Scientist: The binder covers a patch of strands and loops, rich in aromatic residues and prolines, on an Escherichia coli DUF551 domain-containing protein.

The target is: MPEFDGPTPVTPDGWISCSERMPNDAQWCVVNTEYGYYVQCWSEGQGWLGDDISIPKCDVINWMPLPEPPQG

The starting 91-residue minibinder is: MSKRRRRKMGELPEKLEKMIDKLVDEGADEVVEKYKENGDEEYLYRLTAKYGIKSFKKIAEENEEVSPNDHELLSEIIEEMHEEVEEKLNQ

Modelled complex:
Amino acid sequence: MPEFDGPTPVTPDGWISCSERMPNDAQWCVVNTEYGYYVQCWSEGQGWLGDDISIPKCDVINWMPLPEPPQG
Amino acid sequence: MSKRRRRKMGELPEKLEKMIDKLVDEGADEVVEKYKENGDEEYLYRLTAKYGIKSFKKIAEENEEVSPNDHELLSEIIEEMHEEVEEKLNQ
């Protein structure tokens, strides 16, 4: 998916602001919040979902996608 | 094997670089151990990020000069831990 067609809204380290775009449905990410970093999965119908706690959508500032697993 | 491709982190104090290297190695050991219990490669990336965040939090707690929201450092720790995990799994 070519996302480099326009200006580069993401930082050089791959973090993306929630005000700019959200990840695909079911995408696992590291999210930045006022309370720190968490691993969360984005669900379009439910918001952010985590293994232990789920962070409210309004509390997540930016996110970074997890690397894709290797394919054998 | 290959050296890390990270910036050399020459702007970080030597003590901080050594703490990062230690926590990355320790976190990667725990990720590998958990992965071998379950054998699920997709779980591997979530574990790596989880332990990378844990390592970053410890670093920020013990070093006042490290911001608790340092995106670049957190991302580097997770990437280094992922590389270490892959190296350990290829043993």
């Amino acid at each position: 998916m070519p996302e480099f067609d326009g200006p580069t809204p993401v930082t050089p380290d791959g973090w993306i602001s929630c005000s700019e775009r959200m990840p695909n449905d079911a995408q696992w990410c590291v999210v930045n919040t006022e309370y720190g970093y968490y691993v969360q999965c984005w669900s379009e119908g439910q918001g952010w979902l985590g293994d232990d706690i789920s962070i409210p959508k309004c509390d997540v500032i930016n996110w970074m996608p997890l690397p894709e697993p290797p394919q054998g | 094997m290959s050296k890390r491709r990270r910036r050399k982190m020459g702007e970080l104090p030597e003590k901080l670089e050594k703490m990062i290297d230690k926590l990355v190695d320790e976190g990667a050991d725990e990720v590998v151990e958990k992965y071998k219990e379950n054998g699920d490669e997709e779980y591997l990336y979530r574990l790596t990020a989880k332990y990378g965040i844990k390592s970053f939090k410890k670093i920020a707690e013990e070093n006042e000069e490290v911001s608790p929201n340092d995106h670049e450092l957190l991302s580097e720790i997770i990437e280094e831990m992922h590389e270490e995990v892959e190296e350990k799994l290829n043993q």

What holds them together?

Colleague: Binder helices 3 and 4 and their connecting loop surround the target's Tyr37 and reach its Trp15, Trp28 and Asp51. All structures and binding outcomes here are computed predictions, not measurements.

Scientist: Say what changing the binder's arginine 46 to phenylalanine and aspartate 70 to valine does to the interaction.

Colleague: It loosens the predicted interaction, so the start remains our reference, the best design so far. Phe46 still meets target Trp28 but forfeits the salt bridge to Asp51. In the loop, Val70 loses a backbone hydrogen bond to target Tyr37, as do both neighbours. Either loss could matter.

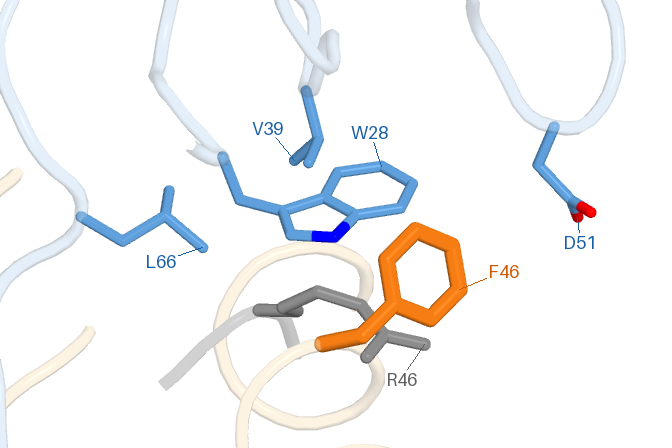
Arginine 46 to phenylalanine, old side chain gray and new orange, with target Trp28 and Asp51 in blue. Only one of the repeated predictions is pictured each time, with dashes for its possible hydrogen bonds; the text counts only contacts that most of the models share.

Scientist: Suppose we change proline 68 to phenylalanine and leucine 74 to lysine. Is the binder poorer?

Colleague: Yes, far poorer in prediction. No reliable pose emerges, so the new contacts are unknown. Loop residue Pro68 only grazes the target, while Leu74 in helix 4 rests against its Trp15 and Tyr37, where a charge may be unwelcome.

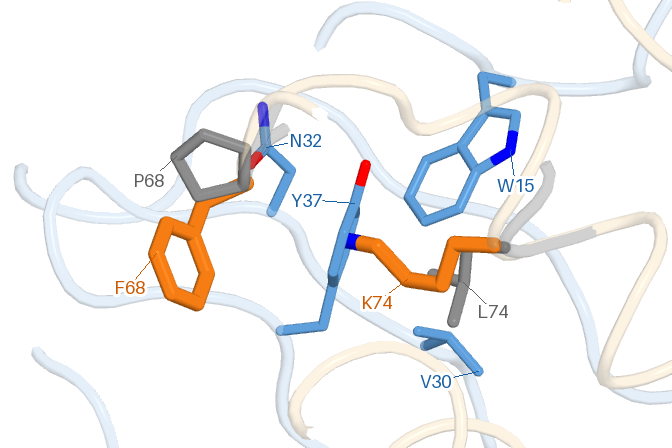
Leucine 74 to lysine and proline 68 to phenylalanine, overlaid on the reference pose near target Trp15 and Tyr37.

Scientist: Will the target be bound less tightly after changing lysine 50 to glutamate and lysine 57 to arginine?

Colleague: No, about equally tightly, as modelled, and the reference stays. Both helix 3 positions engage more closely. Arg57 hydrogen-bonds to the target's Tyr37 backbone and Glu50 meets its Val39, but repulsion from nearby Asp51 may offset that.

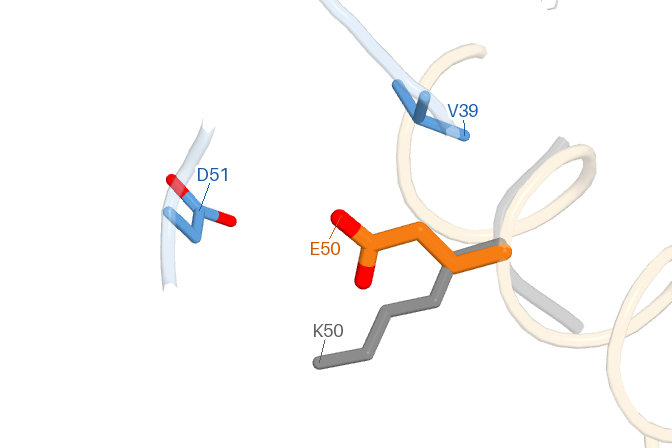
Lysine 50 to glutamate, beside target Val39 and Asp51.

Scientist: How would you describe the impact of alanine 49 to isoleucine with leucine 74 to glutamine?

Colleague: Strongly negative for predicted binding, with no dependable pose. Ala49 in helix 3 skims target Val30, Val39 and Leu66, so isoleucine might crowd them, while glutamine puts a polar group at leucine's aromatic site. Either could be responsible.

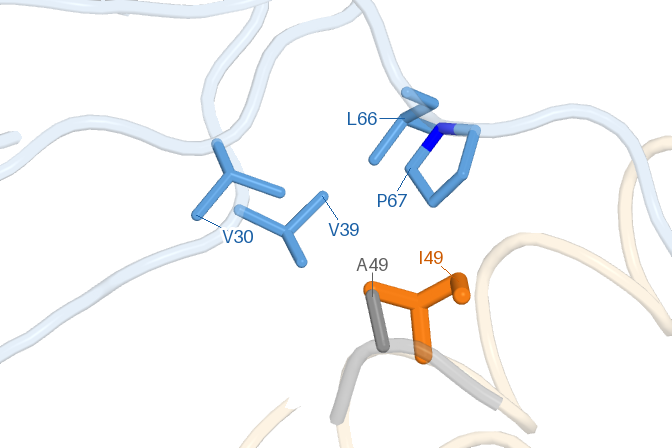
Alanine 49 to isoleucine, among target Val30, Val39 and Leu66.

Scientist: Would glutamate 42 to alanine and glutamate 72 to aspartate make the binder better?

Colleague: Probably not; predicted binding looks unchanged. Position 42 has no lasting target contact either way, and shortening residue 72 removes only a glancing touch on target Asp13.

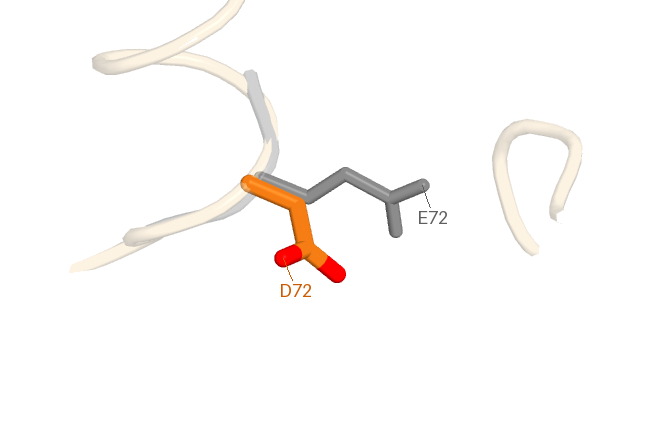
Glutamate 72 to aspartate, with the reference overlaid on the new pose.

Scientist: Do tyrosine 45 to phenylalanine and proline 68 to alanine compromise recognition?

Colleague: No, modelled recognition is essentially unaffected. Phe45 in helix 3 keeps target Pro67 but loses Pro69, and Ala68 brushes target Tyr37 as proline does. Both the hydroxyl and the binder's loop proline seem dispensable.

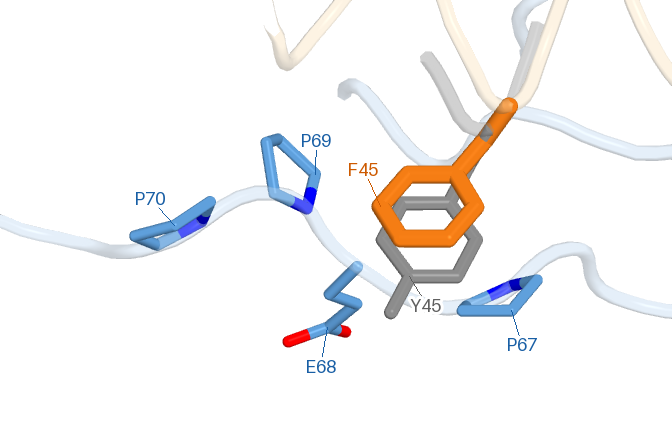
Tyrosine 45 to phenylalanine, by target Pro67 and Pro69.

Scientist: What do lysine 50 to proline and leucine 74 to isoleucine do to the interaction?

Colleague: They are predicted to loosen it greatly. Ile74 retains leucine's aromatic partners and Pro50 meets target Val39, but the salt bridge to target Asp51 and some backbone bonds to Tyr37 disappear. Proline may distort helix 3, though this candidate cannot separate the replacements.

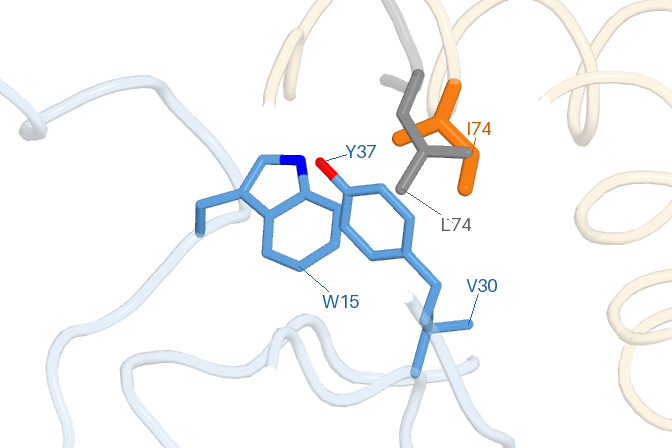
Leucine 74 to isoleucine, near target Trp15 and Tyr37.

Scientist: Suppose a candidate carries leucine 74 to valine and serine 75 to glutamine. Does it bind more poorly?

Colleague: No, it is expected to bind about as well. Valine keeps target Tyr37 but loses Trp15. Gln75 preserves serine's hydrogen bond to that tryptophan and reaches target Met64, perhaps compensating.

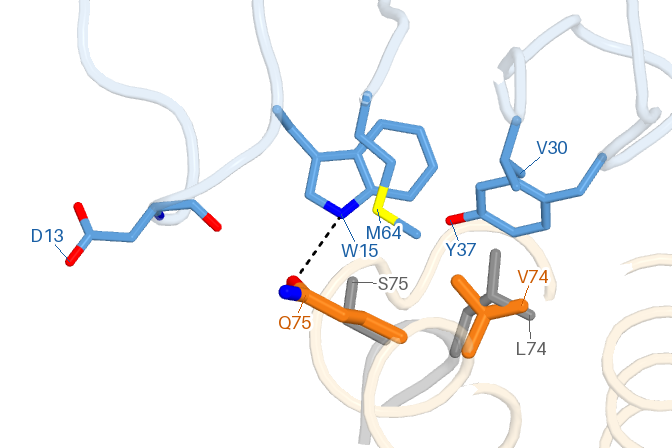
Leucine 74 to valine and serine 75 to glutamine, with target Trp15, Tyr37 and Met64.

Scientist: Will binding be less tight after leucine 74 to asparagine and serine 75 to alanine?

Colleague: Yes, much less tight in the prediction. Asn74 stays against target Tyr37 and Ala75 meets target Met64, but neither holds the target's Trp15. Losing both packing and a hydrogen bond there plausibly explains the drop.

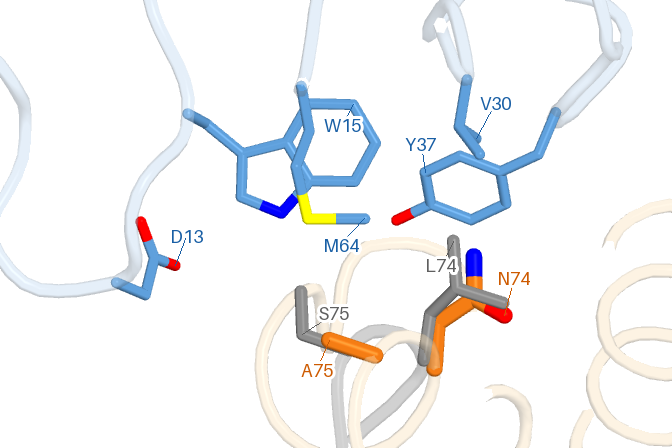
Leucine 74 to asparagine and serine 75 to alanine, with target Trp15, Tyr37 and Met64.

Scientist: What is the impact of tyrosine 45 to arginine with histidine 71 to asparagine?

Colleague: Positive, the predictions suggest, and this candidate becomes the reference. Where tyrosine lies against prolines, Arg45 hydrogen-bonds to the target backbone at Leu66 and Pro67. In helix 4, Asn71 keeps histidine's hydrogen bonds and adds others to target Asn32 and the Trp15 backbone, although binder Asn69 and Ser75 each lose a bond. Arginine suits exposed carbonyls, and a compact amide both donates and accepts, so either may help.

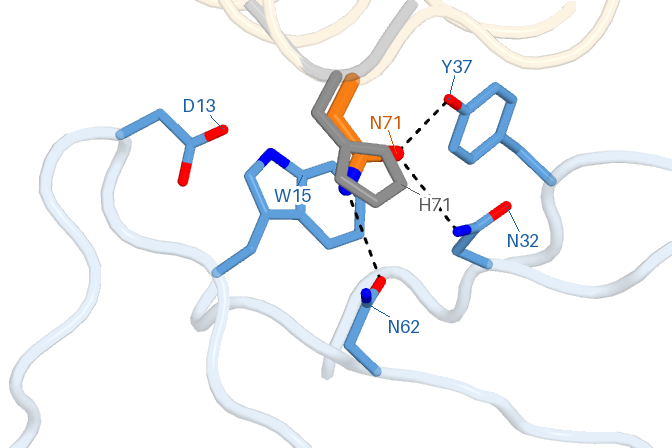
Histidine 71 to asparagine, among target Trp15, Asn32, Tyr37 and Asn62.

Scientist: Would arginine 46 to glycine and phenylalanine 56 to glutamate improve on that?

Colleague: Probably not; computed binding looks worse. Glycine gives up target Trp28 and the Asp51 salt bridge, and may destabilize helix 3. Glu56 scarcely reaches target Tyr37, which phenylalanine lies against.

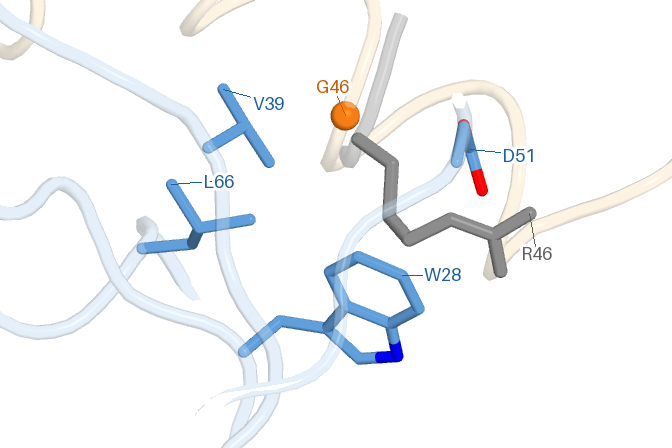
Arginine 46 to glycine, near target Trp28 and Asp51.

Scientist: Does recognition suffer with lysine 50 to arginine and phenylalanine 56 to isoleucine?

Colleague: No, predicted recognition holds, and the reference stays. Arg50 turns fleeting contacts into packing with target Val39 and a salt bridge to Asp52. That may balance Ile56 leaving target Tyr37 and binder Asn69 losing hydrogen bonds.

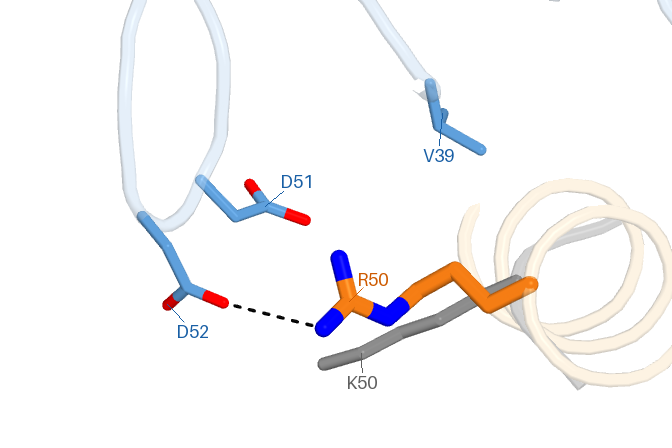
Lysine 50 to arginine, beside target Val39, Asp51 and Asp52.

Scientist: Say what asparagine 69 to isoleucine and isoleucine 78 to phenylalanine do.

Colleague: Nothing notable to predicted binding, so neither is kept. Ile69 trades hydrogen bonds for packing against target Gly36 and Tyr37. Phe78 exchanges target Met64 for Val30 while keeping Pro67. The gains and losses seem to cancel.

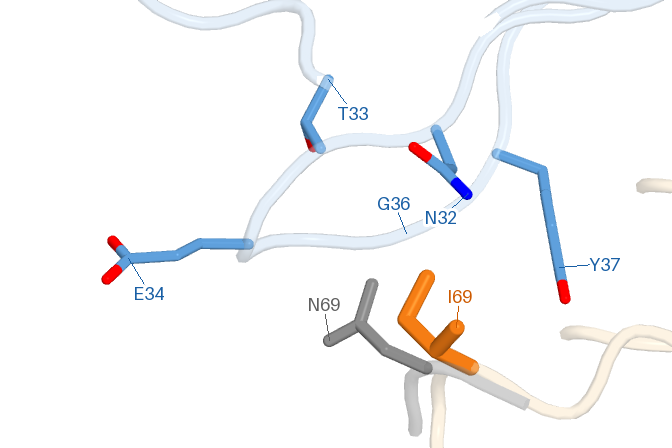
Asparagine 69 to isoleucine, by target Asn32, Thr33, Gly36 and Tyr37.

Scientist: Suppose we change leucine 16 to alanine and glutamate 41 to valine. Is this a poorer binder?

Colleague: No, a better one by prediction, and it becomes the reference. In helix 3, Val41 settles against target Pro69, which glutamate hardly reaches, and binder Leu44 gains target Pro70. Nonpolar side chains suit proline rings. Position 16 in helix 2 has no persistent target contact, but could contribute indirectly.

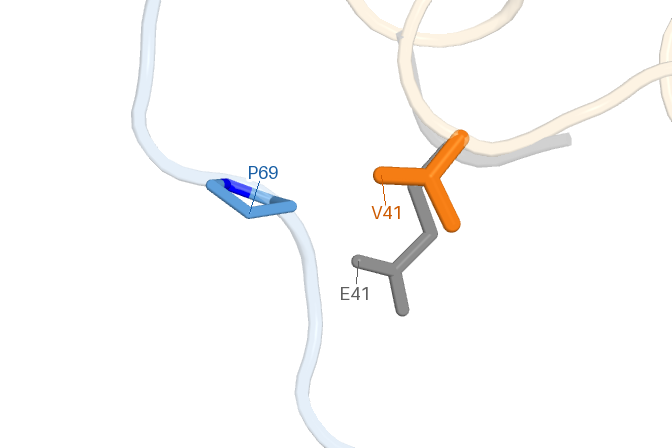
Glutamate 41 to valine, beside target Pro69.

Scientist: Will the target be held less tightly after alanine 49 to isoleucine and isoleucine 53 to methionine?

Colleague: Yes, far less tightly, as modelled. Ile49 presses on target Leu66 and Pro67, and Met53 adds target Val30 and Val39. However, binder Val41 and Leu44 lose their proline contacts. Extra bulk may prop helix 3 out of position.

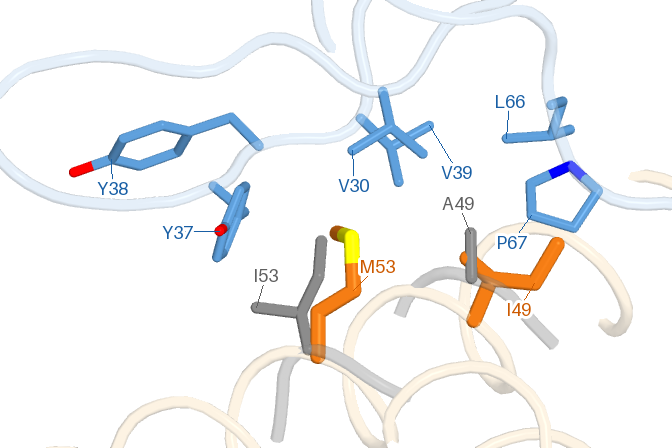
Alanine 49 to isoleucine and isoleucine 53 to methionine, with target Val30, Val39, Leu66 and Pro67.

Scientist: How would you describe the impact of arginine 46 to tyrosine with leucine 74 to glutamate?

Colleague: Strongly negative in the prediction, and the pose changes. Tyr46 abandons target Trp28 and Asp51 for the proline-rich loop. Glu74 hydrogen-bonds to the target's Tyr37 backbone but loses its Trp15. Removing a salt bridge and adding charge beside aromatic rings may both hurt.

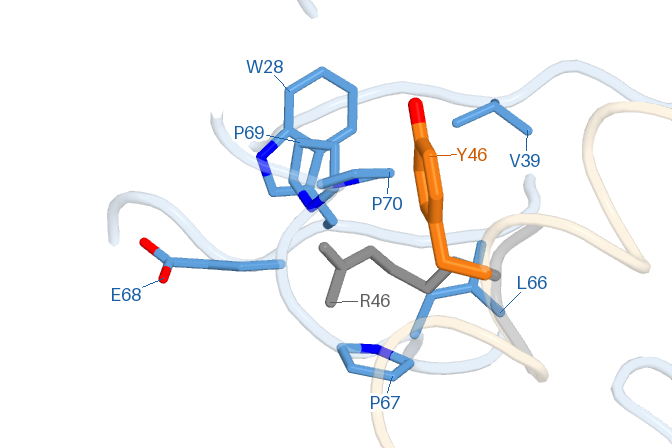
Arginine 46 to tyrosine, with the reference overlaid on the new pose near target Trp28, Leu66, Pro67 and Pro69.

Scientist: Which design comes out best overall?

Colleague: The one combining tyrosine 45 to arginine, histidine 71 to asparagine, leucine 16 to alanine and glutamate 41 to valine. It has a confidently modelled interface and is predicted to bind better than the start.

Its sequence is: MSKRRRRKMGELPEKAEKMIDKLVDEGADEVVEKYKENGDVEYLRRLTAKYGIKSFKKIAEENEEVSPNDNELLSEIIEEMHEEVEEKLNQ

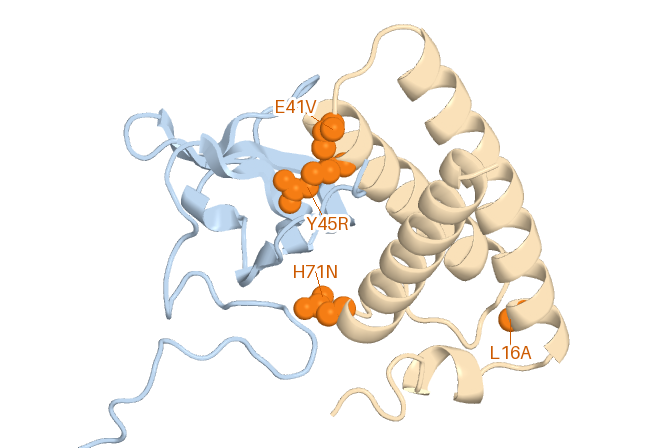
The final complex, target pale blue and binder pale orange, with replaced side chains as orange spheres.

Scientist: What does this target want from a binder?

Colleague: Along helix 3, the predictions favor nonpolar Val41 and Leu44 against the target's prolines, Arg45 bonding to that loop's backbone, and Arg46 spanning target Trp28 and Asp51. Binder Ile53 and Phe56 rest on target Tyr37, while binder residues 69 to 71 supply hydrogen bonds around it, notably through the amide of Asn71. Position 74 fares best when hydrophobic, with it or residue 75 engaging target Trp15.

The predictions disfavor polar or charged residues at binder position 74, added bulk at 49, proline within helix 3, and losing Arg46. Because the replacements come in pairs, each of these preferences remains an inference.